Side-chain swaps in a minibinder against a Desulfomicrobium WXG100 protein

The target, a member of the WXG100 family (proteins of about 100 residues with a WXG motif) from Desulfomicrobium: MSWHSKAMASYDHGWSDYVKGLKQALIDLEQDITEAEKMSDTCTLEWCEAIEHVVDELSNAIYSIHEPVFSTDEQSQSIKDMRKRIHEIYHRYKMVKP

The starting binder, 78 residues long: SEEEEEEEEEEEIVSELYDLLDLIRQKAKKLKKSKSKGYKTFLEAWIKGKKSIIREAIKDPNLSEENKKIFEEILKQI

Nothing here was measured in the lab: the structures and the effects on binding are all computational predictions.

The site was a helical surface of the target, covered mainly by the binder's second helix. Binder residues S36 to T41 lay by target Q24, A25, D28 and D32, with Y39 reaching across to target V54 and E57. Binder F42 sat among target L22, E57, L58 and A61, and the helix continued past target G21 toward Y11, M8 and W3. The binder's first helix added contacts with target W3 and E57. Each variant was compared with the best design up to that point, called the reference, which was initially the starting binder.

1. L17F, in the binder's first helix, left predicted affinity about the same. Leucine had rested against target W3, and phenylalanine did likewise, so either hydrophobic side chain seemed to serve beside the indole ring. Nearby, binder E16 shifted its hydrogen bonding to target S2 and the backbone of W3. The reference kept leucine.

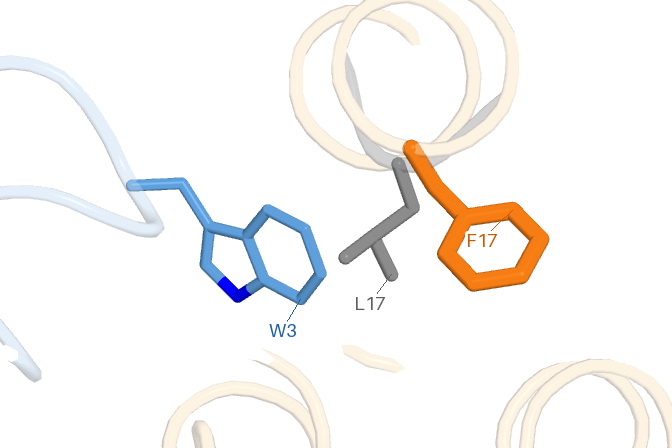
L17F beside target W3, with the old side chain in gray, the new one in orange and target residues in blue. Dashes in these pictures mark polar contacts in a single prediction; the text counts only contacts that most of the models share.

2. K30I and Y39T, one in each of the first two helices, made little difference to predicted affinity. Binder K30 had formed a salt bridge with target E57, while Y39 had hydrogen-bonded to E57 and lain against V54. Isoleucine made no lasting contact, and threonine reached only V54. These polar links to E57 were apparently dispensable, perhaps because water competes well for such groups. Neither swap was kept.

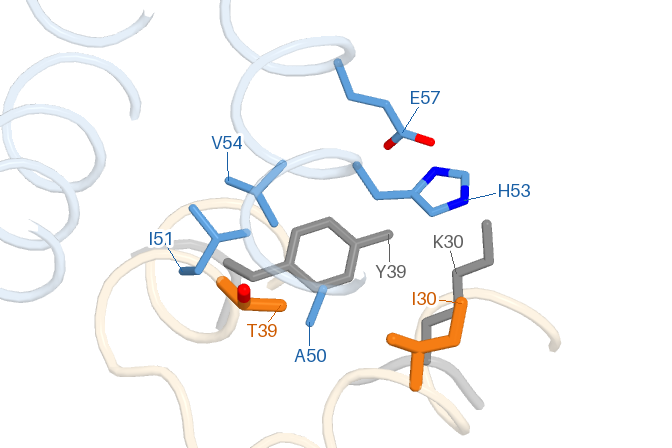
Y39T and K30I with target H53, V54 and E57.

3. With E16K and F42W, predicted affinity fell sharply. Binder E16 had touched and hydrogen-bonded to target W3, and F42 had nestled among target L22, E57, L58 and A61. The variant could not be placed reliably on the target. Tryptophan may have been too large for the space around F42, but the charge reversal at 16 could also have contributed. Both were dropped.

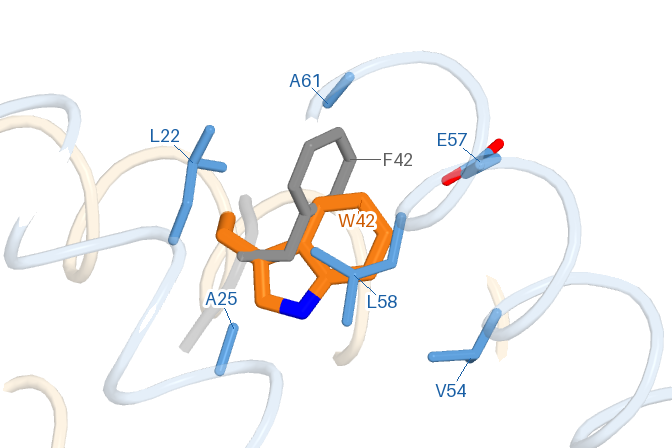
F42W among target L22, E57, L58 and A61.

4. G38K, near the start of the second helix, was expected to reduce affinity greatly. The glycine had hydrogen-bonded through its backbone to target D32, and with lysine there the binding mode became uncertain. A positive charge near target D28 and D32 might look attractive, but a backbone that approaches so closely probably leaves no room for a long side chain. Glycine stayed.

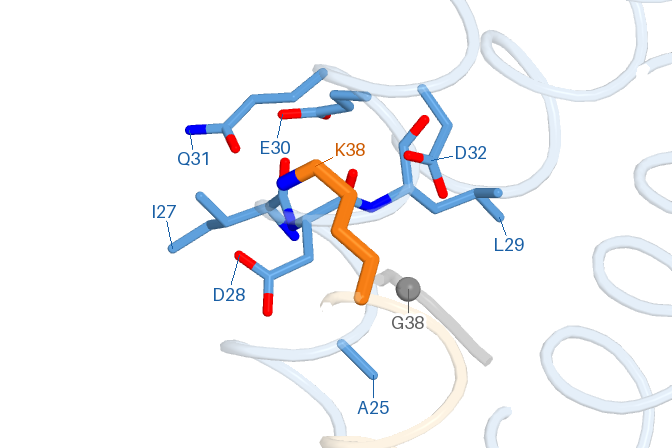
G38K laid onto the earlier design's pose, near target A25, D28, L29 and D32.

5. E56Q, further along the second helix, gave essentially the same predicted affinity. The glutamate had only grazed target A7, S10 and Y11, whereas glutamine settled against Y11. Neither the lost charge nor the closer contact seemed to matter much at this edge of the site, and the reference was unchanged.

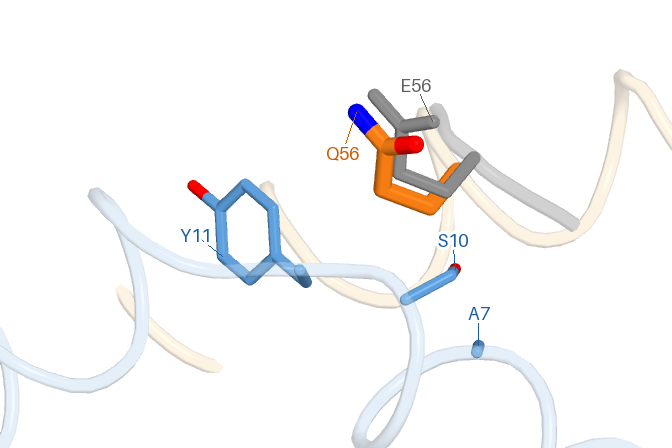
E56Q beside target A7, S10 and Y11.

6. For G38K combined with A57P, predicted affinity was far lower. Binder G38 had bonded to target D32 and A57 had touched target W3, but the variant had no dependable docking position. Proline lacks the backbone NH that a helix uses for hydrogen bonding and could have distorted the second helix. However, G38K alone had already caused a large predicted loss, so the proline's share was unknown. Both were discarded.

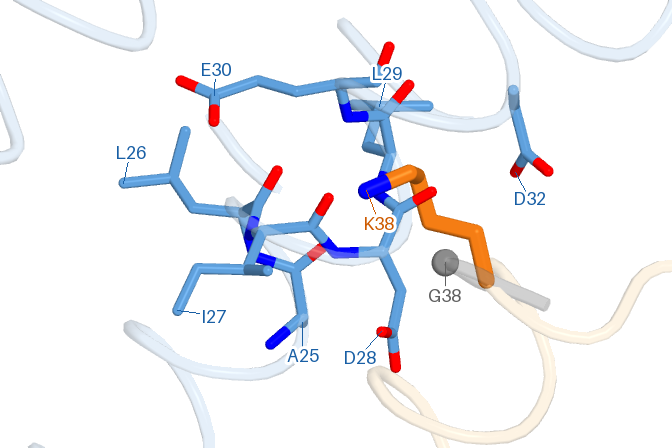
G38K laid onto the earlier design's pose, near target D28, L29 and D32.

7. A45L, in the middle of the second helix, lowered predicted affinity steeply. The alanine had sat against target G21, and with leucine no convincing complex emerged. A glycine on a helix surface lets a neighboring helix come very close. A methyl group suited that spacing, whereas leucine probably held the helices apart. Alanine was retained.

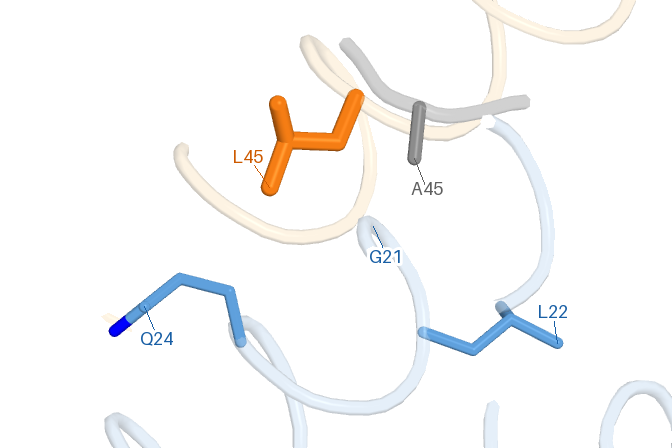
A45L facing target G21, L22 and Q24.

8. L17Y together with E56R was expected to reduce affinity by a wide margin. Binder R56 lay against target Y11, which the glutamate had only brushed, but Y17 lost the leucine's contact with target W3. Binder E16 also let go of W3, and S52 left Y11. Phenylalanine at 17 and glutamine at 56 had been tolerated, so the added hydroxyl or the long, positive arginine may have disturbed this end of the interface. The two effects could not be separated, and neither swap was kept.

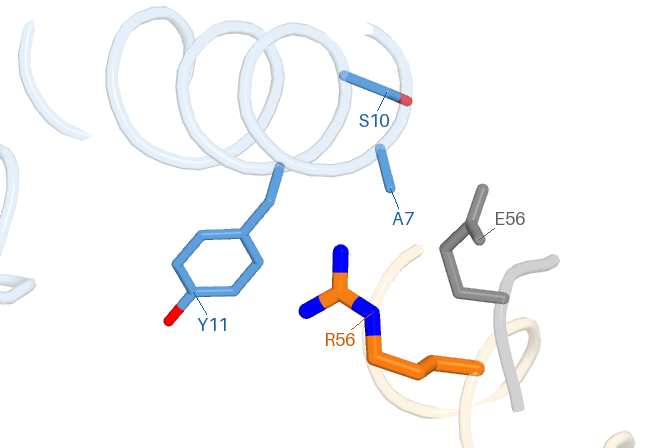
E56R near target A7, S10 and Y11.

9. Predicted affinity dropped heavily with Y39F and I53V, both in the second helix. Binder F39 lay against target H53, V54 and E57 but lacked the hydroxyl that had bonded to E57. The shorter V53 only skimmed target A7 and M8, where isoleucine had fitted against M8. Since variant 2 had lost the same hydrogen bond without apparent cost, the looser fit at M8 was a plausible cause, though it was never tested alone. The reference stood.

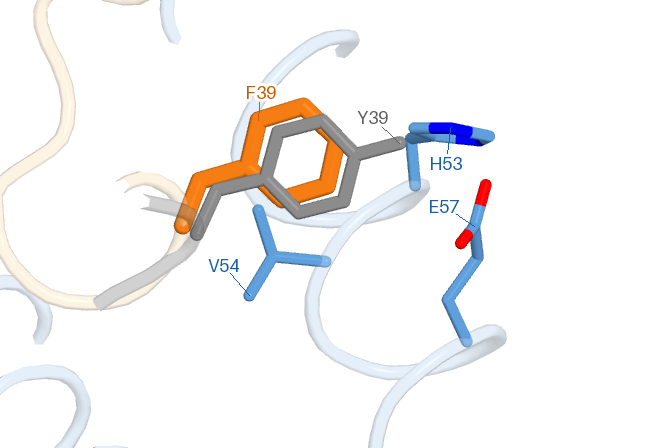
Y39F against target H53, V54 and E57.

10. T41I, early in the second helix, brought a large fall in predicted affinity. The threonine had touched target Q24 and A25 and hydrogen-bonded to D28, while the isoleucine variant had no well-defined position on the target. Isoleucine is also branched, but it is larger and has no hydroxyl. It probably crowded the spot and left the carboxylate of D28 facing hydrocarbon. It was not adopted.

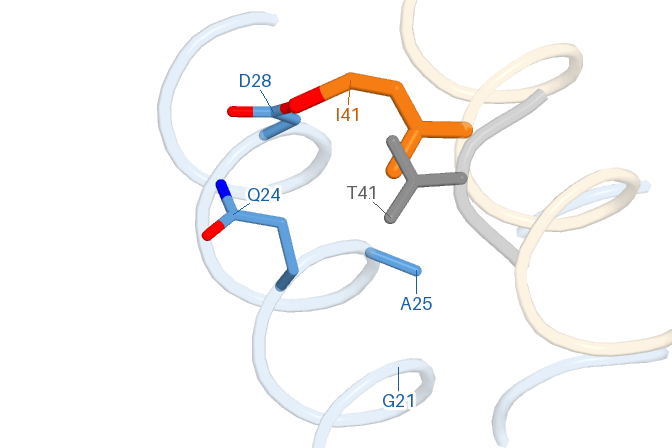
T41I near target Q24, A25 and D28.

11. With W46E, in the middle of the second helix, predicted affinity rose. Despite its size, the tryptophan had made only glancing contact with target Y18. Glutamate both lay against that tyrosine and hydrogen-bonded to it, and a carboxylate is a good acceptor for a phenolic hydroxyl. This better match seemed to outweigh the loss of binder L17's contact with target W3 and of binder K27's salt bridge to target E57. The variant became the reference.

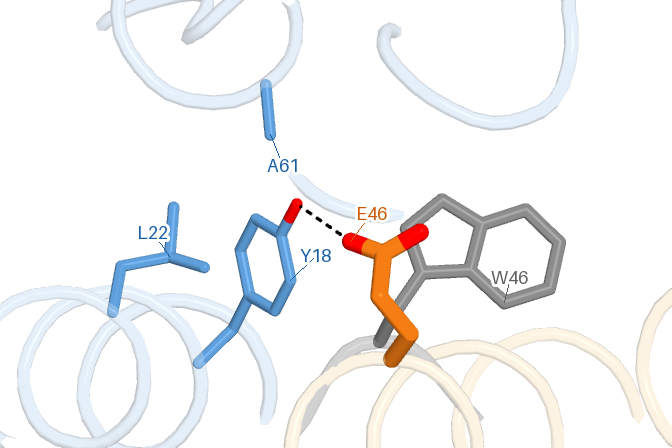
W46E with target Y18, L22 and A61.

12. G49Y and E56Q, both in the second helix, were together expected to enhance affinity. Binder G49 had made no persistent contact, whereas tyrosine spread over target G14, W15 and Y18. Position 56 stayed clear of the target before and after, and binder S36 gained a contact with target W47. Tyrosine was the likelier contributor, since its ring could fill empty space beside the target's aromatics and E56Q had been neutral in the starting binder. Still, G49Y was not tried alone. Both swaps entered the new reference.

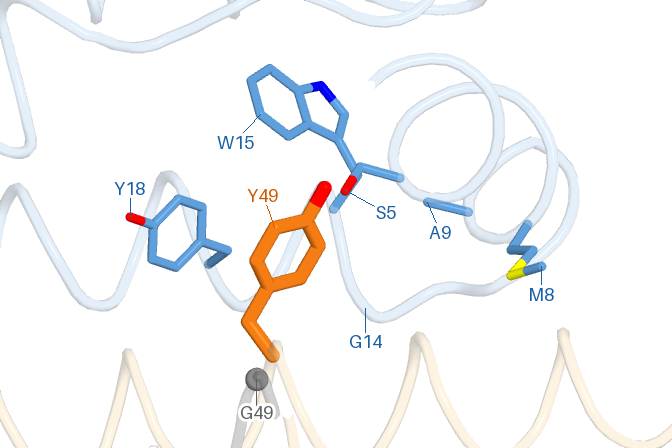
G49Y beside target G14, W15 and Y18.

13. E16D, in the first helix, did not appreciably move predicted affinity. In the current reference, binder E16 hydrogen-bonded to target H4. The shorter aspartate instead touched and bonded to target W3. This looked like an even exchange of neighboring partners, and glutamate remained.

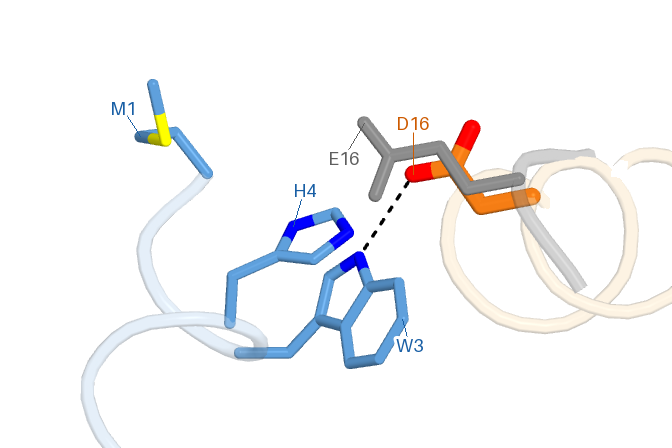
E16D near target W3 and H4.

14. Predicted affinity held level with T41S and D60H. Binder S41 kept the hydrogen bond to target D28 and the contact with A25, giving up only Q24. In the loop after the second helix, H60 just brushed target W3, where aspartate had made no regular contact. Set beside T41I, this suggested that a small side chain with a hydroxyl mattered more at 41 than threonine's methyl did. Neither swap was carried forward.

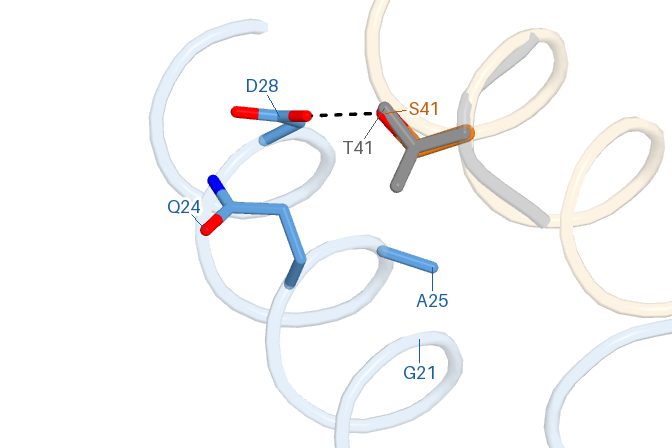
T41S with target Q24, A25 and D28.

15. S52F and A57G, late in the second helix, produced no clear change in predicted affinity. Binder S52 had lightly touched target G14, and phenylalanine covered both G14 and Y11. Position 57 was out of steady contact with either residue. The contacts did not explain why the extra coverage brought no benefit, though glycine's low helix propensity might have offset a gain. The reference stayed.

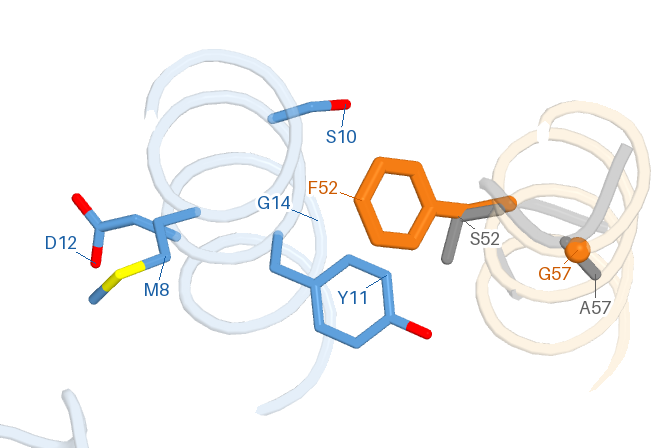
S52F and A57G with target M8, Y11 and G14.

16. K29R paired with A57G left predicted affinity roughly where it was. Position 29, in the first helix, made no sustained target contact as lysine or arginine. This time binder G57 formed a backbone hydrogen bond to target W3, and binder L20 and D60 also met W3. Contacts with that tryptophan had shifted from variant to variant, so these additions may have been loose ones. The swaps were left out.

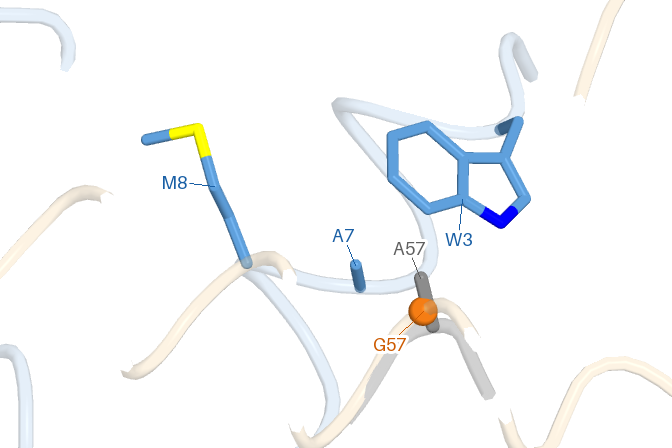
A57G near target W3, A7 and M8.

17. K37E, at the start of the second helix, had little effect on predicted affinity. Glutamate lost the lysine's contact with target D28, and binder S36 left target W47, but the backbone hydrogen bond from 37 to target D32 survived. Tolerance of a charge reversal beside these aspartates suggested that the position contributed mainly through its backbone. Lysine was kept.

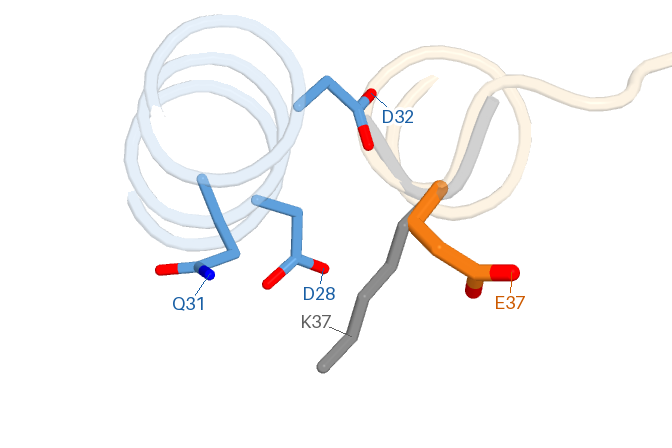
K37E beside target D28, Q31 and D32.

18. For T41H, predicted affinity was lower. Histidine preserved the threonine's contacts with target Q24 and A25 and its hydrogen bond to D28. However, binder S36 and K37 lost their bonds to target D32, and S36 also left W47. New contacts from binder Y39 to target H53 and from binder A45 to target Y18 did not make up for this. The larger ring probably nudged the start of the helix away from D32, and threonine stayed.

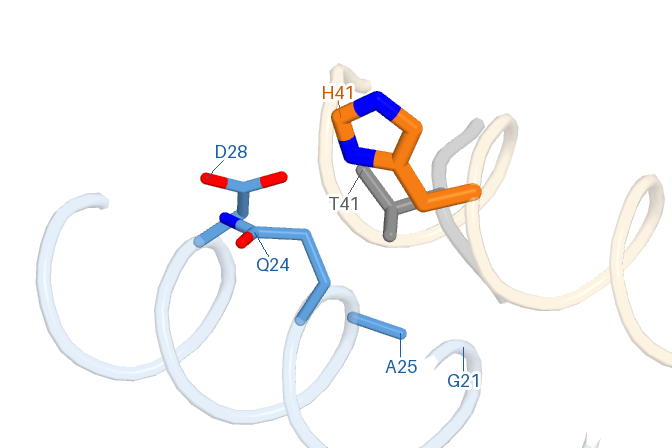
T41H with target Q24, A25 and D28.

The best design overall was variant 12, carrying W46E, G49Y and E56Q. Its interface was modelled with confidence, and its predicted affinity was far higher than that of the starting binder.

Final sequence: SEEEEEEEEEEEIVSELYDLLDLIRQKAKKLKKSKSKGYKTFLEAEIKYKKSIIRQAIKDPNLSEENKKIFEEILKQI

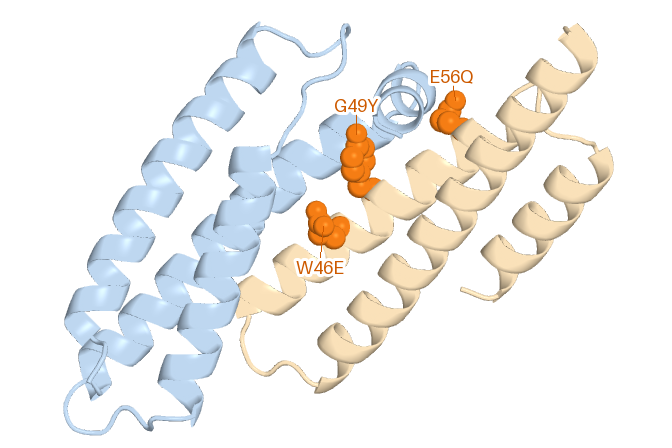
The whole final complex, with the target in pale blue, the binder in pale orange and the side chains that differ from the start as orange spheres.

For this target, the predictions favored a closely seated helix with small side chains at the tight spots. That meant glycine at binder 38, with the backbone of 37 and 38 and the neighboring S36 bonding to target D32. It also meant threonine or serine at 41 for target D28, and alanine at 45 opposite target G21. Around target Y18, they favored a hydrogen-bond acceptor such as glutamate at binder 46 and, probably, an aromatic ring at 49 reaching target G14 and W15 as well.

Binder F42, among target L22, L58 and A61, and binder I53, against target M8, looked worth preserving, although each was changed only alongside another swap. Binder K48 formed a salt bridge with target D17 in the final model but was never varied. The polar links to target E57 and the contacts around W3 and Y11 tolerated several swaps, though not every combination. The clearest thing to avoid was extra bulk at binder 38, 41 or 45, where every enlargement tried lowered predicted affinity.